# Designing a nanobody against GTP cyclohydrolase

A protein surface built from helix and strand poses a mixed chemical problem. Nonpolar side chains favor burial, while polar groups need new partners when they give up water. The site considered here, on GTP cyclohydrolase from Undibacterium, presents both kinds.

Target sequence: MHYFLILVNYIRPLSEVDSHLQAHRDFLKTHYDAGHFLMSGARHPRDGGVILAQAPDVDTVAQWMKHDPFSVASVAEYQIIQWQASMSAAGWPLPEQAV

Starting nanobody: EVQLVESGGGVVQPGGSLRLSCAASGSISNIISMAWYRQAPGKQRELVALIIDPDDTKSADSVKGRFTISRVNAKDTVYLQMNSLRPEDTALYYCYMEIFYGLRIRGYWGQGTLVTVSS

Computed backbone of the complex, before any changes:
């Protein structure tokens, strides 16, 4: 299992993106319930979002995003960054991973 | 570099048929979705049909029952079978694919193929 940062980059006007926002939130809830997504939120300025995920590999993450309503509606593009939590604050809820 | 190569456009009489095809080239790891859009003169580009998986498709209401989208993953190719063509189907038709490449999921557009429906 690895950590991933999913950068959601809006490529359409916010009014069009917002018309899919509830469906997108429902998609996020499914992956939160499955333990795939750990945290997410909008960027500032509001040009996209960030999703913190855990998965076996990057191809698994890409397969999940296939069904994001933002992807289906072609209102967003994505960058997927694999990373390793080698250090954390004391009491941070995410476990550190072996290097 | 990903390139989309379209074919199958042309001039056809009302009630006729055309089959559009579009193939992706380059080193492709994963095609997320494939679609056809169209743009008539003076109008905005609109989605005609989208395919994610063979059983997961969407079509514009104006083309349901007449146009069928399909994909062949082994060839990285999308097709649009257009039947019972009408003058209002006249447009520039664009292939679109969402592709996971270089750790990014991005949309790619073809250059367009012209479909003209006239007597």
């Amino acid at each position: 299992m690895h950590y991933f940062l999913i950068l959601v980059n809006y490529i359409r006007p916010l009014s069009e993106v917002d018309s899919h926002l509830q469906a997108h939130r429902d998609f996020l809830k499914t992956h939160y319930d499955a333990g795939h997504f750990l945290m997410s939120g909008a960027r500032h300025p509001r040009d996209g979002g960030v999703i913190l995920a855990q998965a076996p590999d990057v191809d698994t993450v890409a397969q999940w995003m296939k069904h994001d309503p933002f992807s289906v509606a072609s209102v967003a593009e994505y960058q997927i960054i694999q990373w390793q939590a080698s250090m954390s604050a004391a009491g941070w809820p995410l476990p550190e991973q072996a290097v | 570099e990903v390139q989309l190569v379209e074919s199958g456009g042309g001039v056809v009489q009302p009630g006729g048929s055309l089959r559009l095809s579009c193939a992706a080239s380059g080193s492709i790891s994963n095609i997320i979705s494939m679609a056809w859009y169209r743009q008539a003169p003076g109008k905005q580009r609109e989605l005609v049909a989208l395919i994610i998986d063979p059983d997961d498709t969407k079509s514009a209401d104006s083309v349901k029952g007449r146009f069928t989208i399909s994909r062949v993953n082994a060839k990285d190719t999308v097709y649009l079978q257009m039947n019972s063509l009408r003058p209002e189907d006249t447009a520039l038709y664009y292939c679109y694919m969402e592709i996971f490449y270089g750790l990014r999921i991005r949309g790619y557009w073809g250059q367009g193929t012209l479909v003209t429906v006239s007597s």

Residues are numbered sequentially along each chain, not by an antibody scheme. All structures and binding effects are computed, and experiments would be needed to confirm them. Each trial edits the best design so far, called the parent.

## Trial 1: L103Y

With L103Y in CDR3, computed binding goes up. The starting nanobody has no reliable placement on the target, whereas Y103 rests against target V58 and I80 and forms a backbone hydrogen bond with I80. The longer side chain may help span helix and strand. The edit is kept.

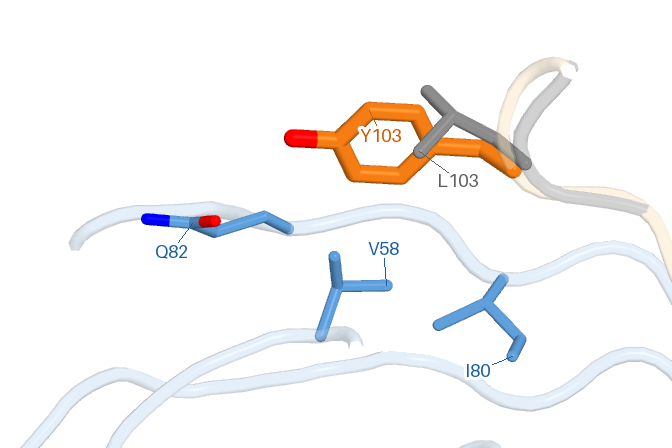
L103Y is shown with the old side chain in gray, the new one in orange, and target V58, I80 and Q82 in blue. In every panel, a dashed line is a polar contact in that particular model; the text goes by what most predictions agree on, which may be fewer bonds.

## Trial 2: I52Y and F100V

Combining I52Y in CDR2 with F100V in CDR3 sharply reduces predicted binding. In the parent, I52 touches target K66 and H67, and F100 covers target V58 and A62. The variant cannot be placed reliably. Crowding at 52 or lost coverage at 100 could be responsible, and both edits are dropped.

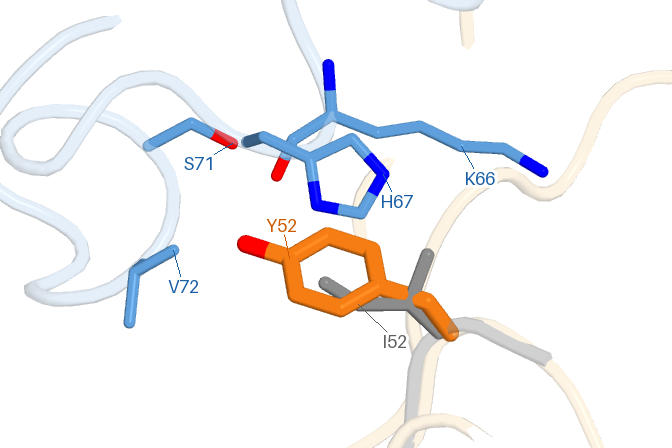
I52Y is overlaid on the parent's pose near target K66, H67, S71 and V72.

## Trial 3: E98R

E98R in CDR3 is expected to give a much stronger binder. Glutamate already touches and hydrogen-bonds to target S71. Arginine does the same and adds bonds to the backbone of target S71 and A76. Its guanidinium group can donate to backbone carbonyls, as a carboxylate cannot, which plausibly explains the gain. R98 joins the parent.

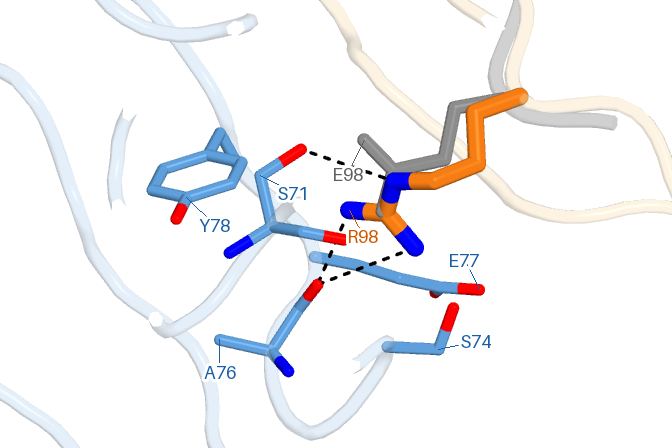
E98R is shown with target S71, S74 and A76.

## Trial 4: K58R

K58R in CDR2 leaves predicted binding essentially unchanged. Lysine lies against target V72, while arginine only grazes it. Binder D53 gains a hydrogen bond to target H67, with no net benefit. The parent keeps its lysine.

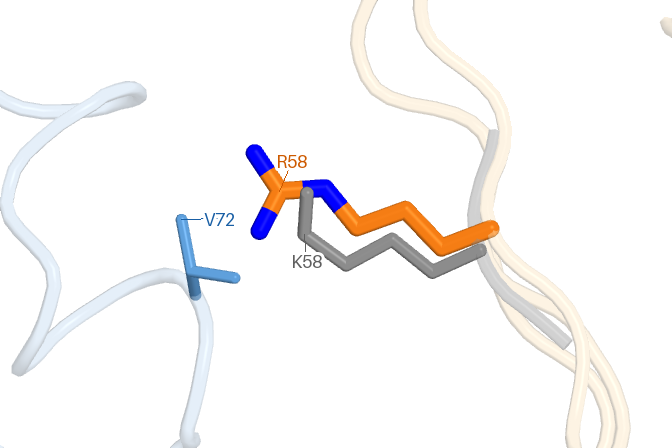
K58R appears beside target V72.

## Trial 5: L50F

Computed binding goes down with L50F in CDR2. Leucine scarcely reaches target V72, and phenylalanine makes fuller contact, while binder I52 shifts from V72 to target H67. The ring may displace its neighbor, although these contacts do not clearly explain the loss. L50 stays.

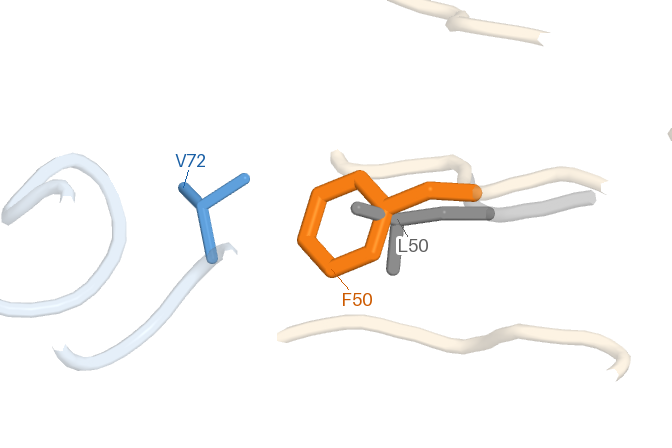
L50F appears beside target V72.

## Trial 6: I52L

I52L makes no appreciable difference to predicted binding. Leucine retains the contact with target K66 but loses V72, and binder framework residue Y37 gains a hydrogen bond to target S74. Either isomer seems adequate against the lysine's hydrocarbon stem. The parent stands.

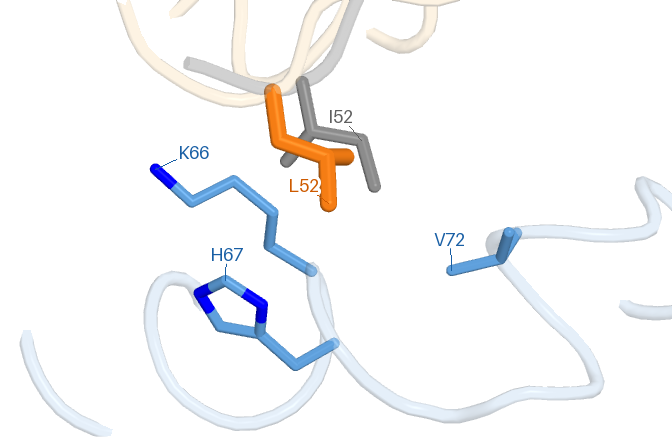
I52L is shown with target K66, H67 and V72.

## Trial 7: R98K and F100L

The pair R98K and F100L is expected to give a weaker binder. Lysine keeps the hydrogen bond to the backbone of target S71 but loses those to its side chain and to target A76. L100 covers target V58 and A62 as phenylalanine does. The contacts point toward position 98, but this trial cannot separate the edits. Neither is kept.

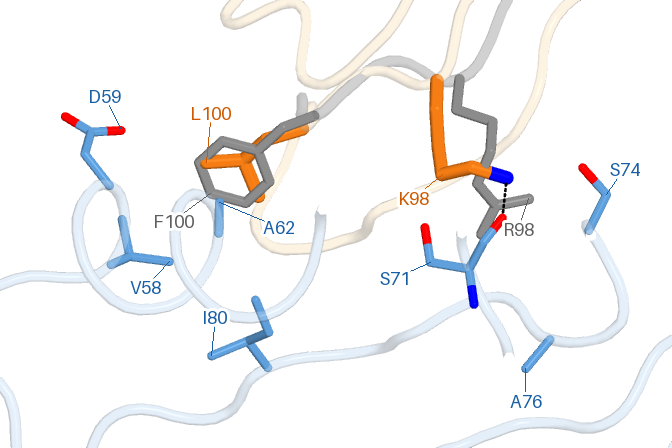
R98K and F100L are shown with target V58, A62, S71 and A76.

## Trial 8: I105R

With I105R in CDR3, computed binding goes down steeply. The parent's I105 nestles against target A62 and Y78 and pairs its backbone with Y78. The variant has no dependable pose, probably because a long, charged side chain fits poorly in this nonpolar spot. I105 is retained.

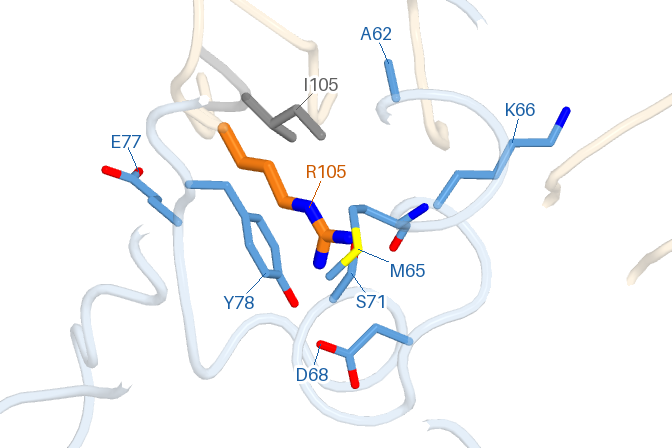
I105R is overlaid on the parent's pose near target A62, M65, K66 and Y78.

## Trial 9: Y96Q

Predicted binding holds steady with Y96Q in CDR3. Tyrosine's packing against target S74 gives way to a hydrogen bond from glutamine, and binder Y37 also bonds to that serine. Meanwhile, binder R98 loses its bond to target A76, and binder I52 leaves target V72. Gains and losses may cancel. The edit is set aside.

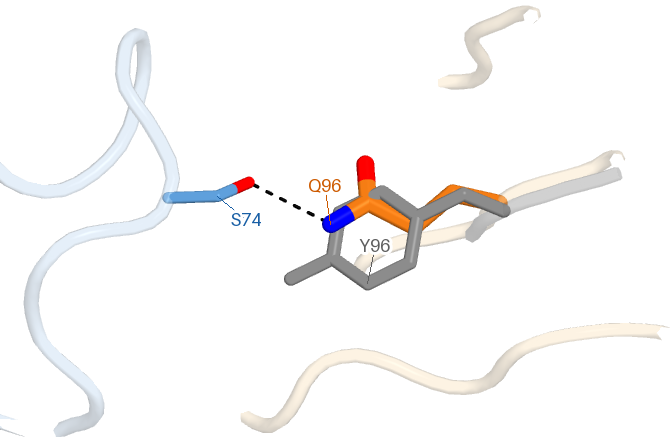
Y96Q appears beside target S74.

## Trial 10: R98K

R98K alone reduces predicted binding. Lysine still touches target S71 but here makes none of arginine's hydrogen bonds. Both lysine variants fall short of the parent, which suggests that positive charge is insufficient and that arginine's reach and spread of donors matter. R98 stays.

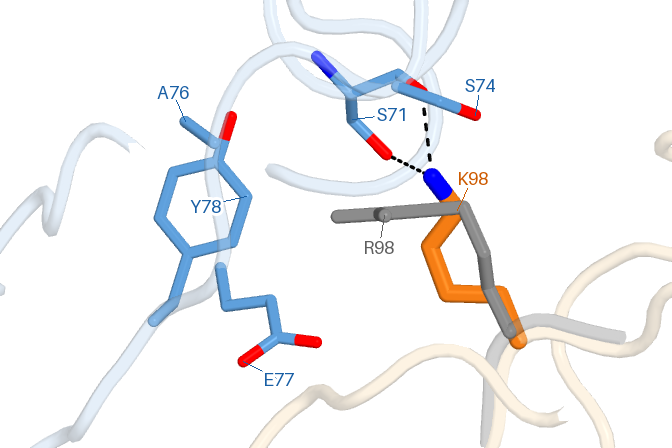
R98K is shown with target S71, S74 and A76.

## Trial 11: R98F and F100W

Together, R98F and F100W are expected to make a far weaker binder. No trustworthy complex emerges. Phenylalanine cannot supply arginine's hydrogen bonds to target S71 and A76, and tryptophan may be too bulky against target V58 and A62. Their shares of the loss are unknown, and both are discarded.

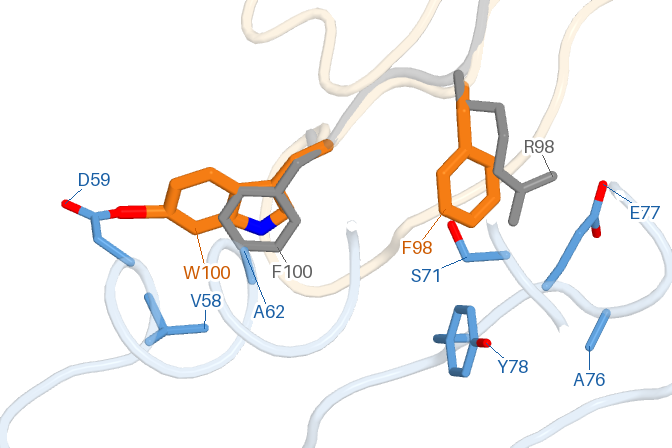
R98F and F100W are shown with target V58, A62, S71 and A76.

## Trial 12: R104Y

R104Y in CDR3 lowers computed binding. Both residues lie against target Q79 and hydrogen-bond to it, and binder F100 even gains a contact with target D59. The contacts therefore do not explain the decline. The parent keeps R104.

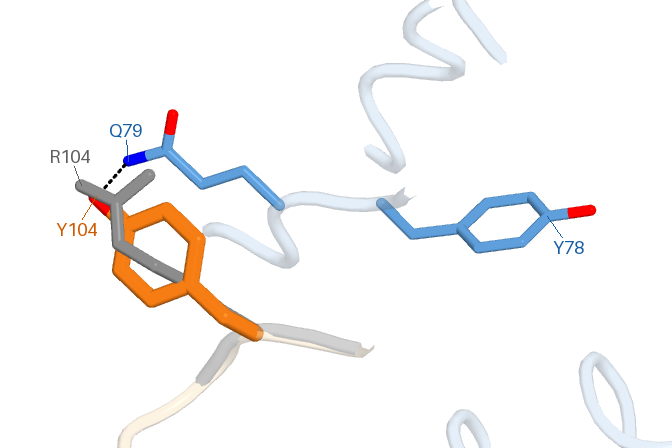
R104Y appears beside target Y78 and Q79.

## Trial 13: I32L and F100L

With I32L in CDR1 and F100L in CDR3, predicted binding is improved. L32 keeps isoleucine's contact with target K66 and adds A62, while L100 still covers target V58 and A62. Binder I105 now also reaches target I80, although binder I52 leaves target V72. The leucines may seat the loops more snugly around the helix, but neither can be credited alone here. Both are carried forward.

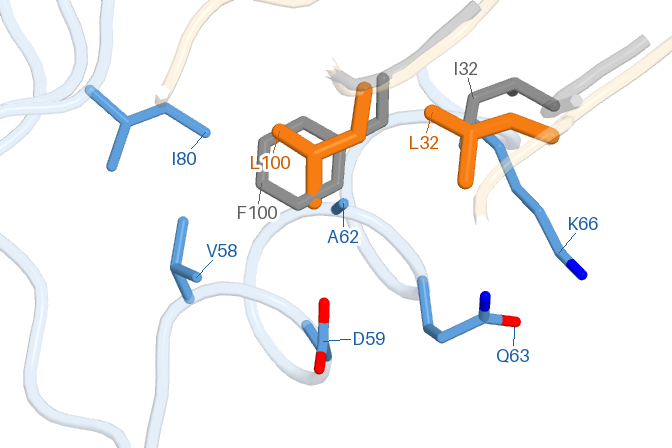
I32L and F100L are shown with target V58, A62, K66 and I80.

## Trial 14: Y103M

Y103M leaves computed binding about level. Methionine preserves the packing against target V58 and I80 and the backbone bond with I80. In this parent, a long nonpolar side chain apparently serves as well as an aromatic ring. Y103 remains.

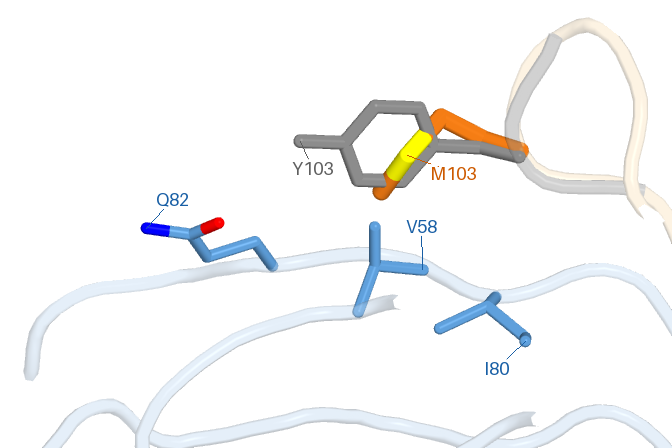
Y103M is shown with target V58, I80 and Q82.

## Trial 15: L32I

The reversion L32I is expected to give a weaker binder. Both isomers touch target A62 and K66, so any difference in fit is subtle, perhaps arising from where the side chain branches. Because binder L100 is unchanged, this trial isolates a benefit of leucine at 32 in this background. L32 stays.

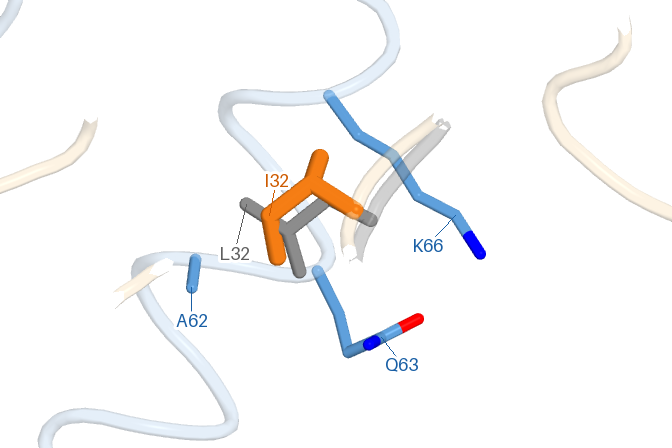
L32I is shown with target A62, Q63 and K66.

## Trial 16: D56E

After D56E in CDR2, predicted binding is about the same. Aspartate only brushes target H67, whereas the longer glutamate hydrogen-bonds to it. The new bond may merely repay the cost of shedding water and ordering a flexible side chain. The edit is not adopted.

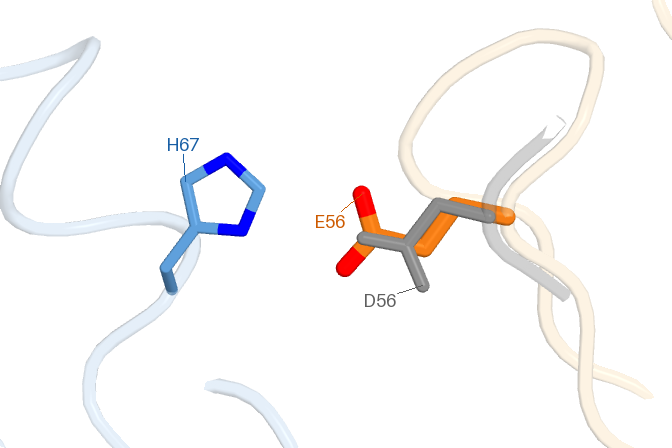
D56E appears beside target H67.

## Trial 17: I105V and R106K

When I105V and R106K are combined in CDR3, computed binding goes down. Valine keeps the backbone bond and packing with target Y78 but no longer reaches A62 or I80. K106 touches target E77 just as arginine does. The shorter side chain at 105 is the likelier cause, though it is not tested alone. Both edits are dropped.

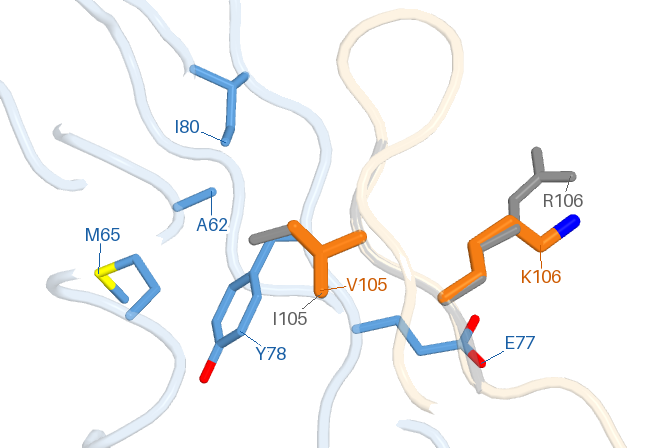
I105V and R106K are shown with target A62, E77, Y78 and I80.

## The final design: I32L, E98R, F100L and L103Y

The best design carries these four edits. It has a confidently modelled interface and is predicted to bind far better than the starting nanobody.

Final sequence: EVQLVESGGGVVQPGGSLRLSCAASGSISNILSMAWYRQAPGKQRELVALIIDPDDTKSADSVKGRFTISRVNAKDTVYLQMNSLRPEDTALYYCYMRILYGYRIRGYWGQGTLVTVSS

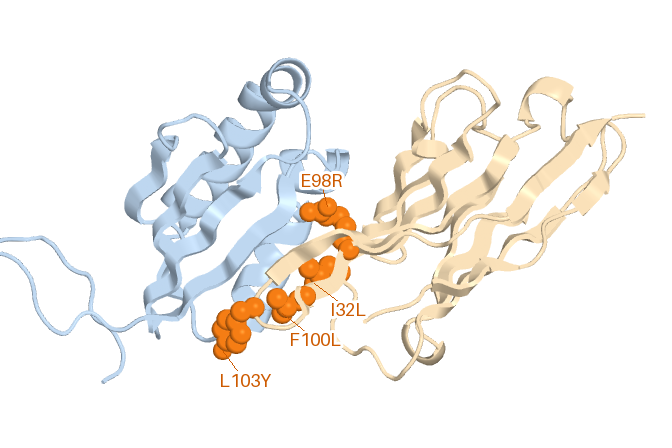
The whole complex shows the target in pale blue and the binder in pale orange, with the side chains from I32L, E98R, F100L and L103Y as orange spheres.

## What this target wants from a binder

The predictions favor a CDR3 that runs along the target's strand, with binder Y103, I105 and G107 making backbone hydrogen bonds to target I80, Y78 and E77, respectively. Hydrophobic side chains cover the strand and adjoining helix: tyrosine or methionine at binder position 103, isoleucine at 105, leucine at 32 alongside leucine at 100, and isoleucine or leucine at 52.

Among polar positions, the clearest preference is arginine at binder position 98, donating hydrogen bonds around target S71 and A76. Arginine also outperforms tyrosine at 104, opposite target Q79. In the final model, binder D53 forms a salt bridge with target K66, and binder Y37 and Y96 bond to target S74. The substitutions tried at binder positions 56, 58 and 96 make little difference.

The predictions disfavor arginine at 105, glutamate or lysine at 98, phenylalanine at 50 and a return to isoleucine at 32. I52Y, R98F, F100V, F100W, I105V and R106K also warrant caution, although each is seen only as part of a pair.